Engineer: Which surface does this antibody Fv cover on its target, a hydrogenase maturation factor from Paenibacillus?

Target: MEQFTINLNQIGGAYQQGDWEHIDAIYKRARARITQGSPVVLYRDTANGSFITVRVYEQLSELEEWIQHMEEEYGLTEPYLL

Starting design: VH: QVQLQESGAEVMKPGASVKISCKATGYAISKFDMEWVKQRPGHGLEWIGEINPLSGKTYYNEKFKGKATFTADTSSNTAYMQLSSLTSEDSAVYYCARDRLALHYWGQGTTLTVSS VL: DIELTQSPATLSVTPGDSVSLSCRASQSVIADLHWYQQKSHESPRLLIKYITTRMSGIPSRFSGSGSGTDFTLSINSVETEDFGMYFCQQSWDKPYTFGGGTKLEIK

Analyst: A helical face and a loop near the C-terminus. Numbering is sequential along each chain; HC and LC mark the binder's heavy and light chains, and other residues are the target's. Every structure and outcome here is computed, not measured, so real binding may differ.

Engineer: One mutant pairs HC Leu103Met with LC Trp92Glu. The leucine has no steady contact; the CDR-L3 tryptophan lies against Lys28 and hydrogen-bonds to it through its backbone. Is that bad news for binding?

Analyst: No, the prediction is neutral, so the start remains the incumbent. HC Met103 also lacks steady contact. LC Glu92 keeps the backbone bond and trades packing for a salt bridge to Lys28. The pose shifts, adding HC contacts with Leu76 but costing one with Glu78, so gains and losses may cancel.

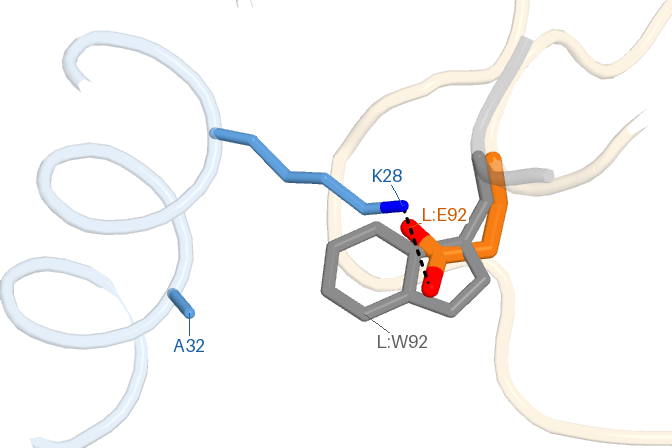
LC Trp92Glu near Lys28 and Ala32, with the old side chain gray, the new one orange and target residues blue. Each close-up shows one of several predicted models, with close polar atoms joined by dashes; some don't hold up in repeat predictions, and the text doesn't count them.

Engineer: HC Leu54, in CDR-H2, grazes Gln17 and Gly18. Does HC Leu54Asn strengthen the hold?

Analyst: No, predicted binding stays roughly where it was. The asparagine finds no steady partner, and a shifted pose loses some HC packing on Glu78 and Asp24. The leucine probably contributes little.

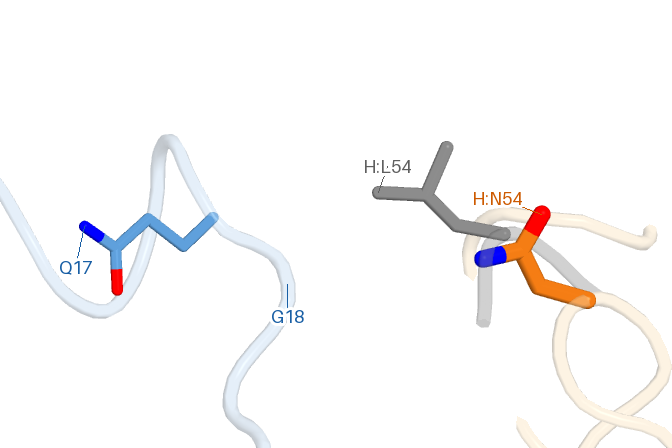
HC Leu54Asn with Gln17 and Gly18.

Engineer: HC Gly26 brushes Tyr80, and LC Ala31 brushes Thr35 and Leu60. Is binding worse or better with HC Gly26Arg plus LC Ala31Gly?

Analyst: Worse, the model says, and no reliable pose emerges. Arginine adds bulk and charge, while glycine removes a methyl group and may loosen CDR-L1. Either could be responsible.

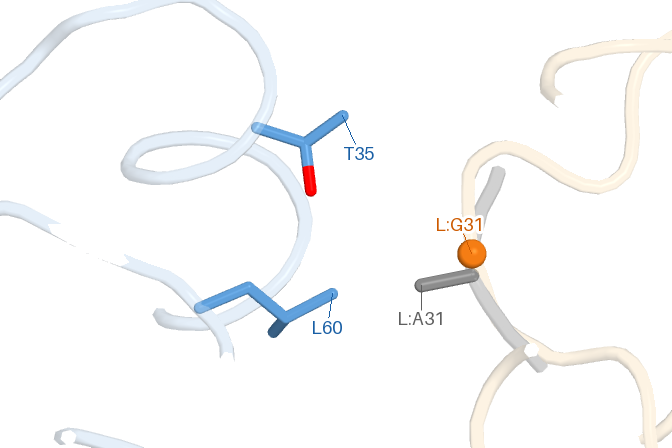
LC Ala31Gly with Thr35 and Leu60.

Engineer: HC Lys31, in CDR-H1, rests against Glu78 and forms a salt bridge with it. Is HC Lys31His an improvement over the incumbent?

Analyst: No, it's a predicted step backward, with the binder's placement uncertain. Histidine is shorter and mostly uncharged, so it probably gives up a salt bridge that this pose relies on.

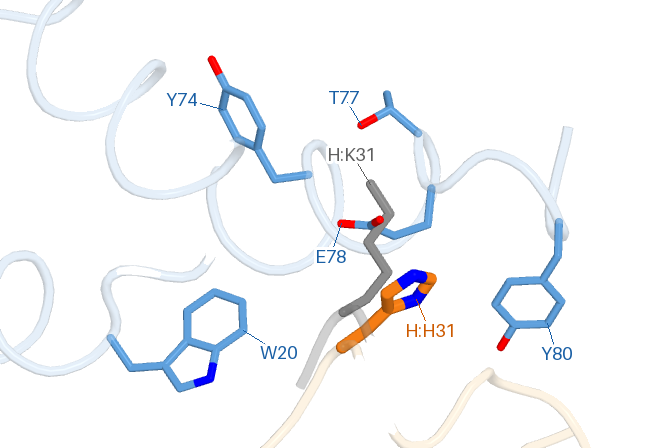
HC Lys31His with Trp20, Tyr74, Glu78 and Tyr80.

Engineer: HC Arg100, in CDR-H3, presses against Trp20 and Asp24 and forms salt bridges with Asp24 and Glu71. What happens with HC Arg100Ile?

Analyst: Predicted binding decreases, and the model cannot settle on a pose. Isoleucine offers no charge to the two carboxylates, which likely explains the loss.

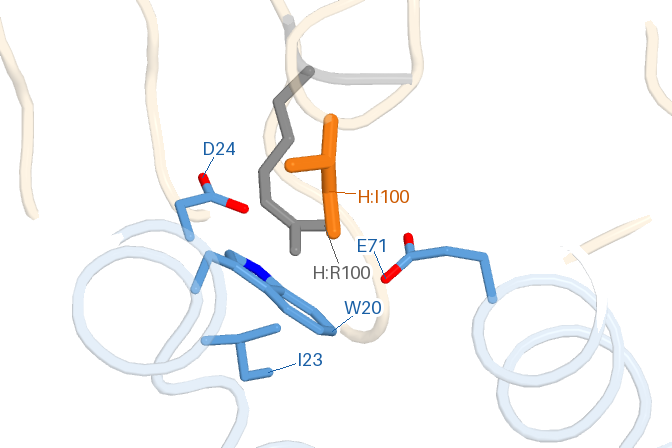
HC Arg100Ile, laid onto the incumbent's pose, with Trp20, Ile23, Asp24 and Glu71.

Engineer: Take HC Arg100Lys at that same spot, together with HC Ser30Met, where the serine just reaches Trp20. Bad news?

Analyst: Yes, binding is expected to suffer, again without a dependable pose. Lysine keeps the charge but lacks the broad guanidinium group that can span two acids. The methionine could also be at fault.

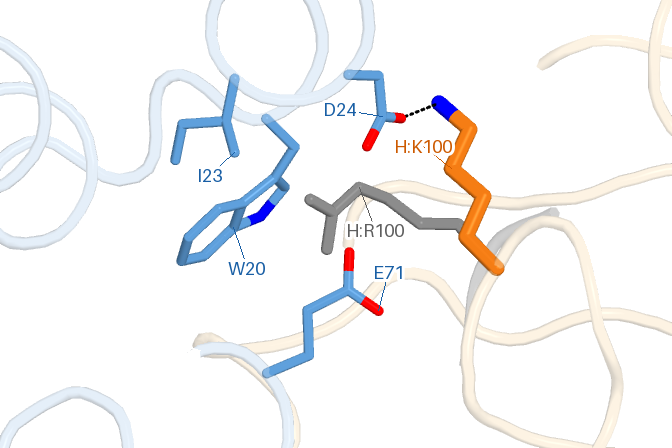
HC Arg100Lys with Trp20, Ile23, Asp24 and Glu71.

Engineer: LC Ile30, in CDR-L1, sits against Ala32. Does LC Ile30Tyr strengthen the hold?

Analyst: Yes, greatly in the prediction, and this mutant becomes the incumbent. Tyrosine covers both Ala32 and Gln36. As the pose shifts, LC Ala31 settles against Arg31 and LC Trp92 against Ala32, though HC Leu101 leaves Asp24. Tiny Ala32 plausibly leaves room for a flat ring to lie along the helix.

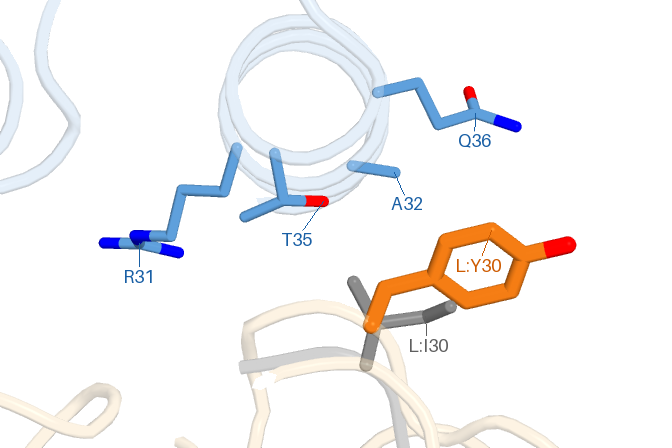
LC Ile30Tyr with Arg31, Ala32, Thr35 and Gln36.

Engineer: In this incumbent, HC Lys31 only skims Trp20 and Leu76, and HC Leu54 has no steady contact. Worse or better with HC Lys31His plus HC Leu54Lys?

Analyst: Better, according to the model, and both swaps carry forward. The histidine packs against Leu76, while the new lysine has no steady partner. With the Glu78 salt bridge already gone, histidine may no longer cost what it did earlier. Neither swap can take the credit alone.

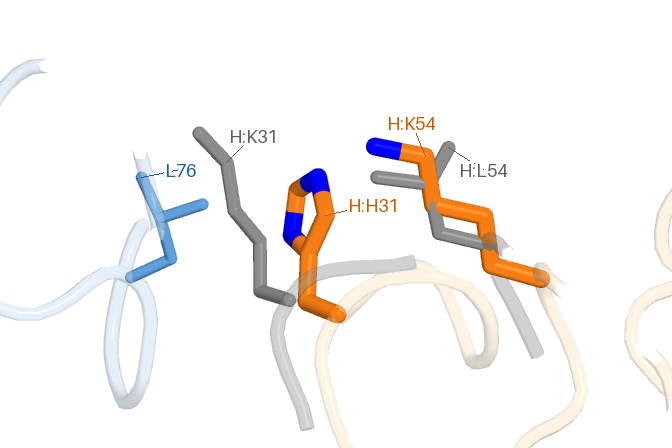
HC Lys31His and HC Leu54Lys with Leu76.

Engineer: HC Met34 makes no lasting target contact, and LC Tyr30 covers Ala32 and Gln36. Does HC Met34Ile with LC Tyr30Ile improve on the incumbent?

Analyst: No, it's a large predicted step backward. HC Ile34 stays off the target, and LC Ile30 touches Ala32 and Thr35 but misses Gln36. In the shifted pose, LC Ala31 loses Arg31, and HC His31 trades Leu76 for a backbone hydrogen bond to Trp20. Losing the ring is the likely cause, given its earlier gain, though the HC swap may contribute.

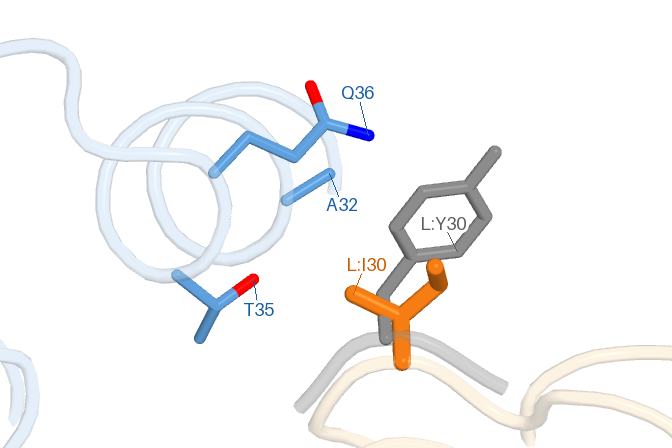
LC Tyr30Ile with Ala32, Thr35 and Gln36.

Engineer: LC Ala31 now nestles against Arg31 and Leu60. Suppose I introduce LC Ala31Val: what happens?

Analyst: Predicted binding falls sharply. Valine keeps Arg31 but meets Thr35 instead of Leu60. HC Leu101 regains Asp24, yet LC Tyr30 loses Gln36, LC Ile51 loses Leu60 and HC His31 loses Leu76. The branched side chain seems too bulky, prying its neighbors off the target.

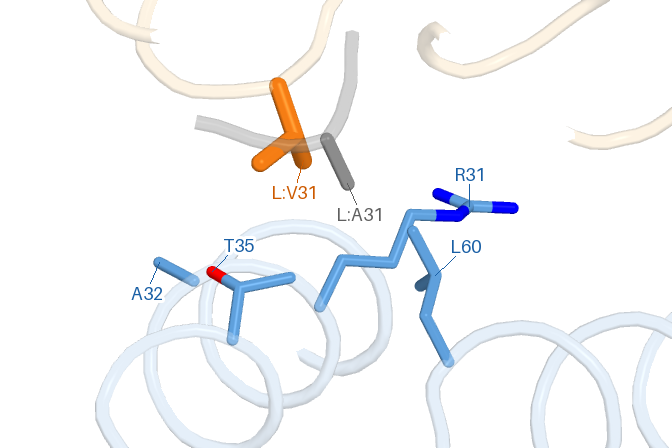
LC Ala31Val with Arg31, Ala32, Thr35 and Leu60.

Engineer: HC Arg100 still lies against Trp20 and bridges Asp24 and Glu71. Is HC Arg100Leu bad news?

Analyst: Yes, modelled binding suffers badly, and no convincing pose remains. Like isoleucine, leucine cannot pair with the acids. With the lysine mutant, this suggests the site needs arginine's shape as well as its charge.

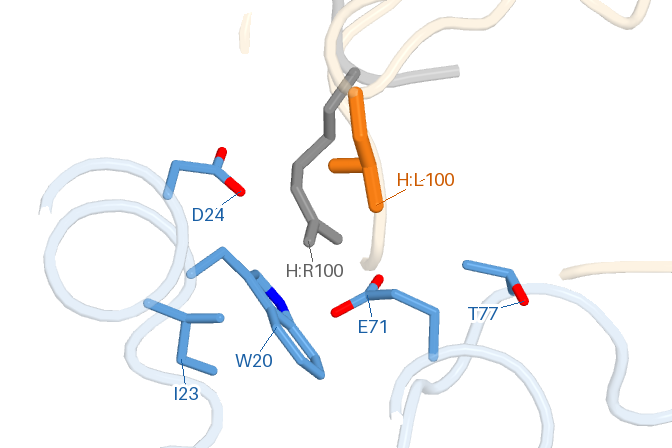
HC Arg100Leu, laid onto the incumbent's pose, with Trp20, Ile23, Asp24 and Glu71.

Engineer: LC Ser91, in CDR-L3, has no steady contact. Does LC Ser91Asp strengthen the hold?

Analyst: Yes, it strengthens predicted binding and joins the incumbent. The aspartate only grazes Lys28. The pose shifts, bringing HC Phe32 onto Trp20 and HC Leu101 onto Glu71, while HC His31 leaves Leu76 and LC Thr53 leaves Glu64. Attraction to the lysine may help, but no salt bridge appears, so the gain may be indirect.

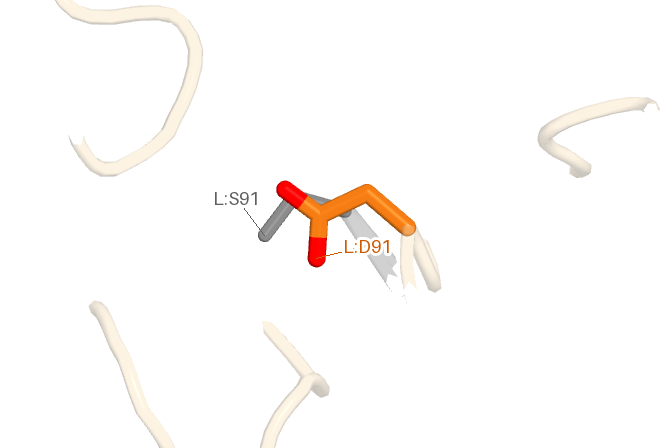
LC Ser91Asp, with no target residue close enough to be drawn.

Engineer: LC Trp92 now lies against both Lys28 and Ala32, with its backbone bond to Lys28 intact. Worse or better with LC Trp92Glu alone?

Analyst: Worse, the prediction says, so tryptophan stays. Glutamate keeps only the backbone bond, with no salt bridge this time, and LC Lys49 loses its hydrogen bond to Gln68. Compared with the earlier neutral pairing, there is more packing to lose, and neighboring LC Asp91 may make another acid unwelcome.

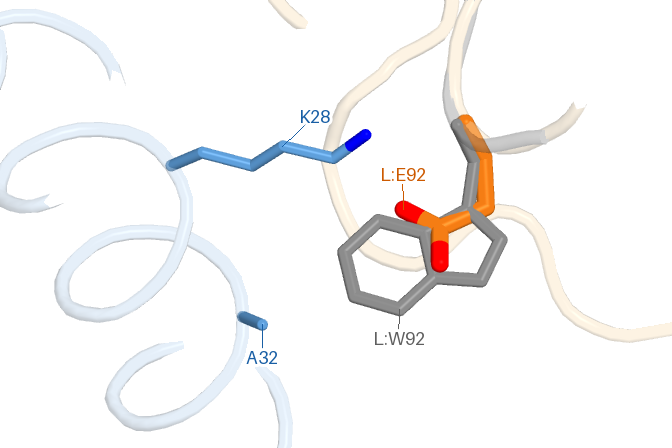
LC Trp92Glu with Lys28 and Ala32.

Engineer: LC Ile51, in CDR-L2, leans on Leu60. Is LC Ile51Leu an improvement?

Analyst: No, it's predicted to be on par, so the incumbent stands. Leucine makes the same contact, suggesting that either similarly sized hydrophobic side chain will serve.

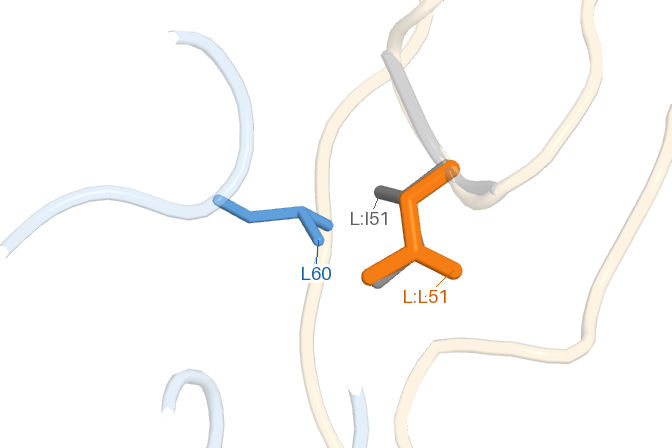
LC Ile51Leu with Leu60.

Engineer: HC Gly26 still brushes Tyr80. What happens to binding with HC Gly26Val?

Analyst: It stays put in the model, and the swap isn't kept. Valine skims the loop from Glu78 to Leu81 without packing firmly, while HC Phe32 loses Trp20. Such glancing contacts apparently add little.

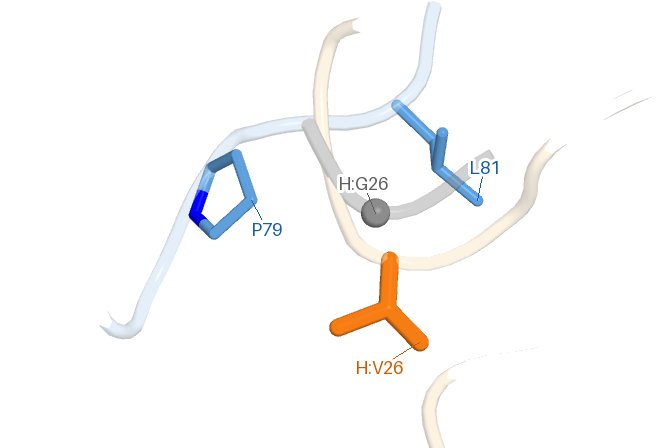
HC Gly26Val with Pro79 and Leu81.

Engineer: LC Thr52, in CDR-L2, lightly touches Leu60 and Ser61. Is LC Thr52Trp bad news?

Analyst: Yes, predicted binding suffers heavily. Tryptophan lands on Ser61, but LC Ile51 loses Leu60. The large ring probably holds the loop away from its hydrophobic partner.

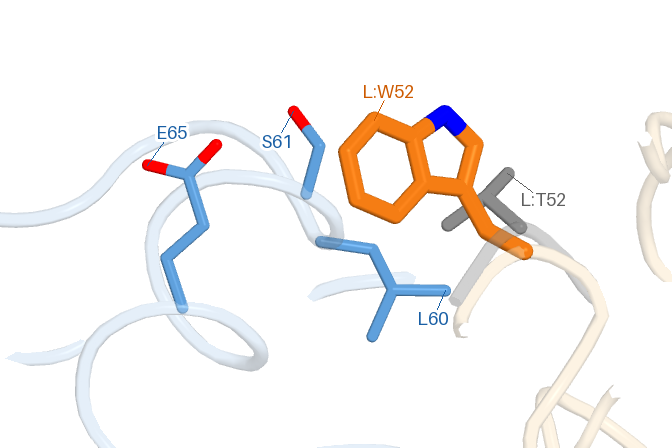
LC Thr52Trp with Leu60, Ser61 and Glu65.

Engineer: Which design comes out best overall?

Analyst: The incumbent carrying HC Lys31His, HC Leu54Lys, LC Ile30Tyr and LC Ser91Asp. It has a confidently modelled interface and is predicted to bind far better than the start.

Final design: VH: QVQLQESGAEVMKPGASVKISCKATGYAISHFDMEWVKQRPGHGLEWIGEINPKSGKTYYNEKFKGKATFTADTSSNTAYMQLSSLTSEDSAVYYCARDRLALHYWGQGTTLTVSS VL: DIELTQSPATLSVTPGDSVSLSCRASQSVYADLHWYQQKSHESPRLLIKYITTRMSGIPSRFSGSGSGTDFTLSINSVETEDFGMYFCQQDWDKPYTFGGGTKLEIK

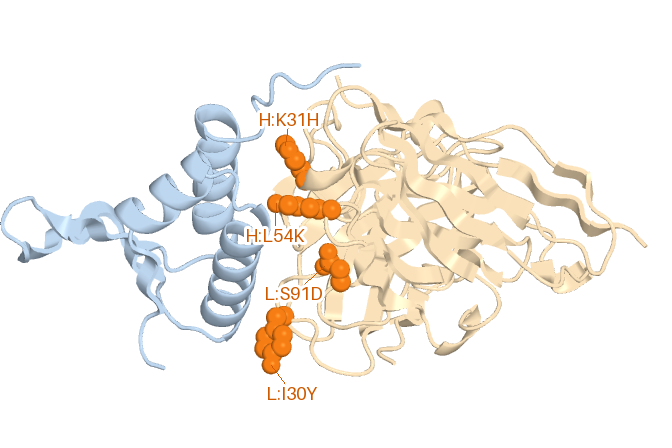
The final complex, with the target pale blue, the binder pale orange and side chains that differ from the start as orange spheres.

Engineer: So what does this target want from a binder?

Analyst: The predictions favor arginine at HC 100, bridging Asp24 and Glu71 beside Trp20, and aromatic rings at LC 30 and LC 92 covering Lys28, Ala32 and Gln36. They favor small alanine at LC 31, isoleucine or leucine at LC 51 against Leu60, and aspartate at LC 91 near Lys28.

In the final model, LC Asp32 and LC Tyr50 also engage Arg31, LC Lys49 bonds to Gln68, HC Phe32 meets Trp20 and HC Leu101 meets Glu71, though no swap tests these positions. HC His31 ends up against Glu78, and its value seems to depend on context.

The predictions argue against replacing the arginine, stripping either ring from this design, or adding bulk at LC 31 or LC 52, where both enlargements cost contact with Leu60.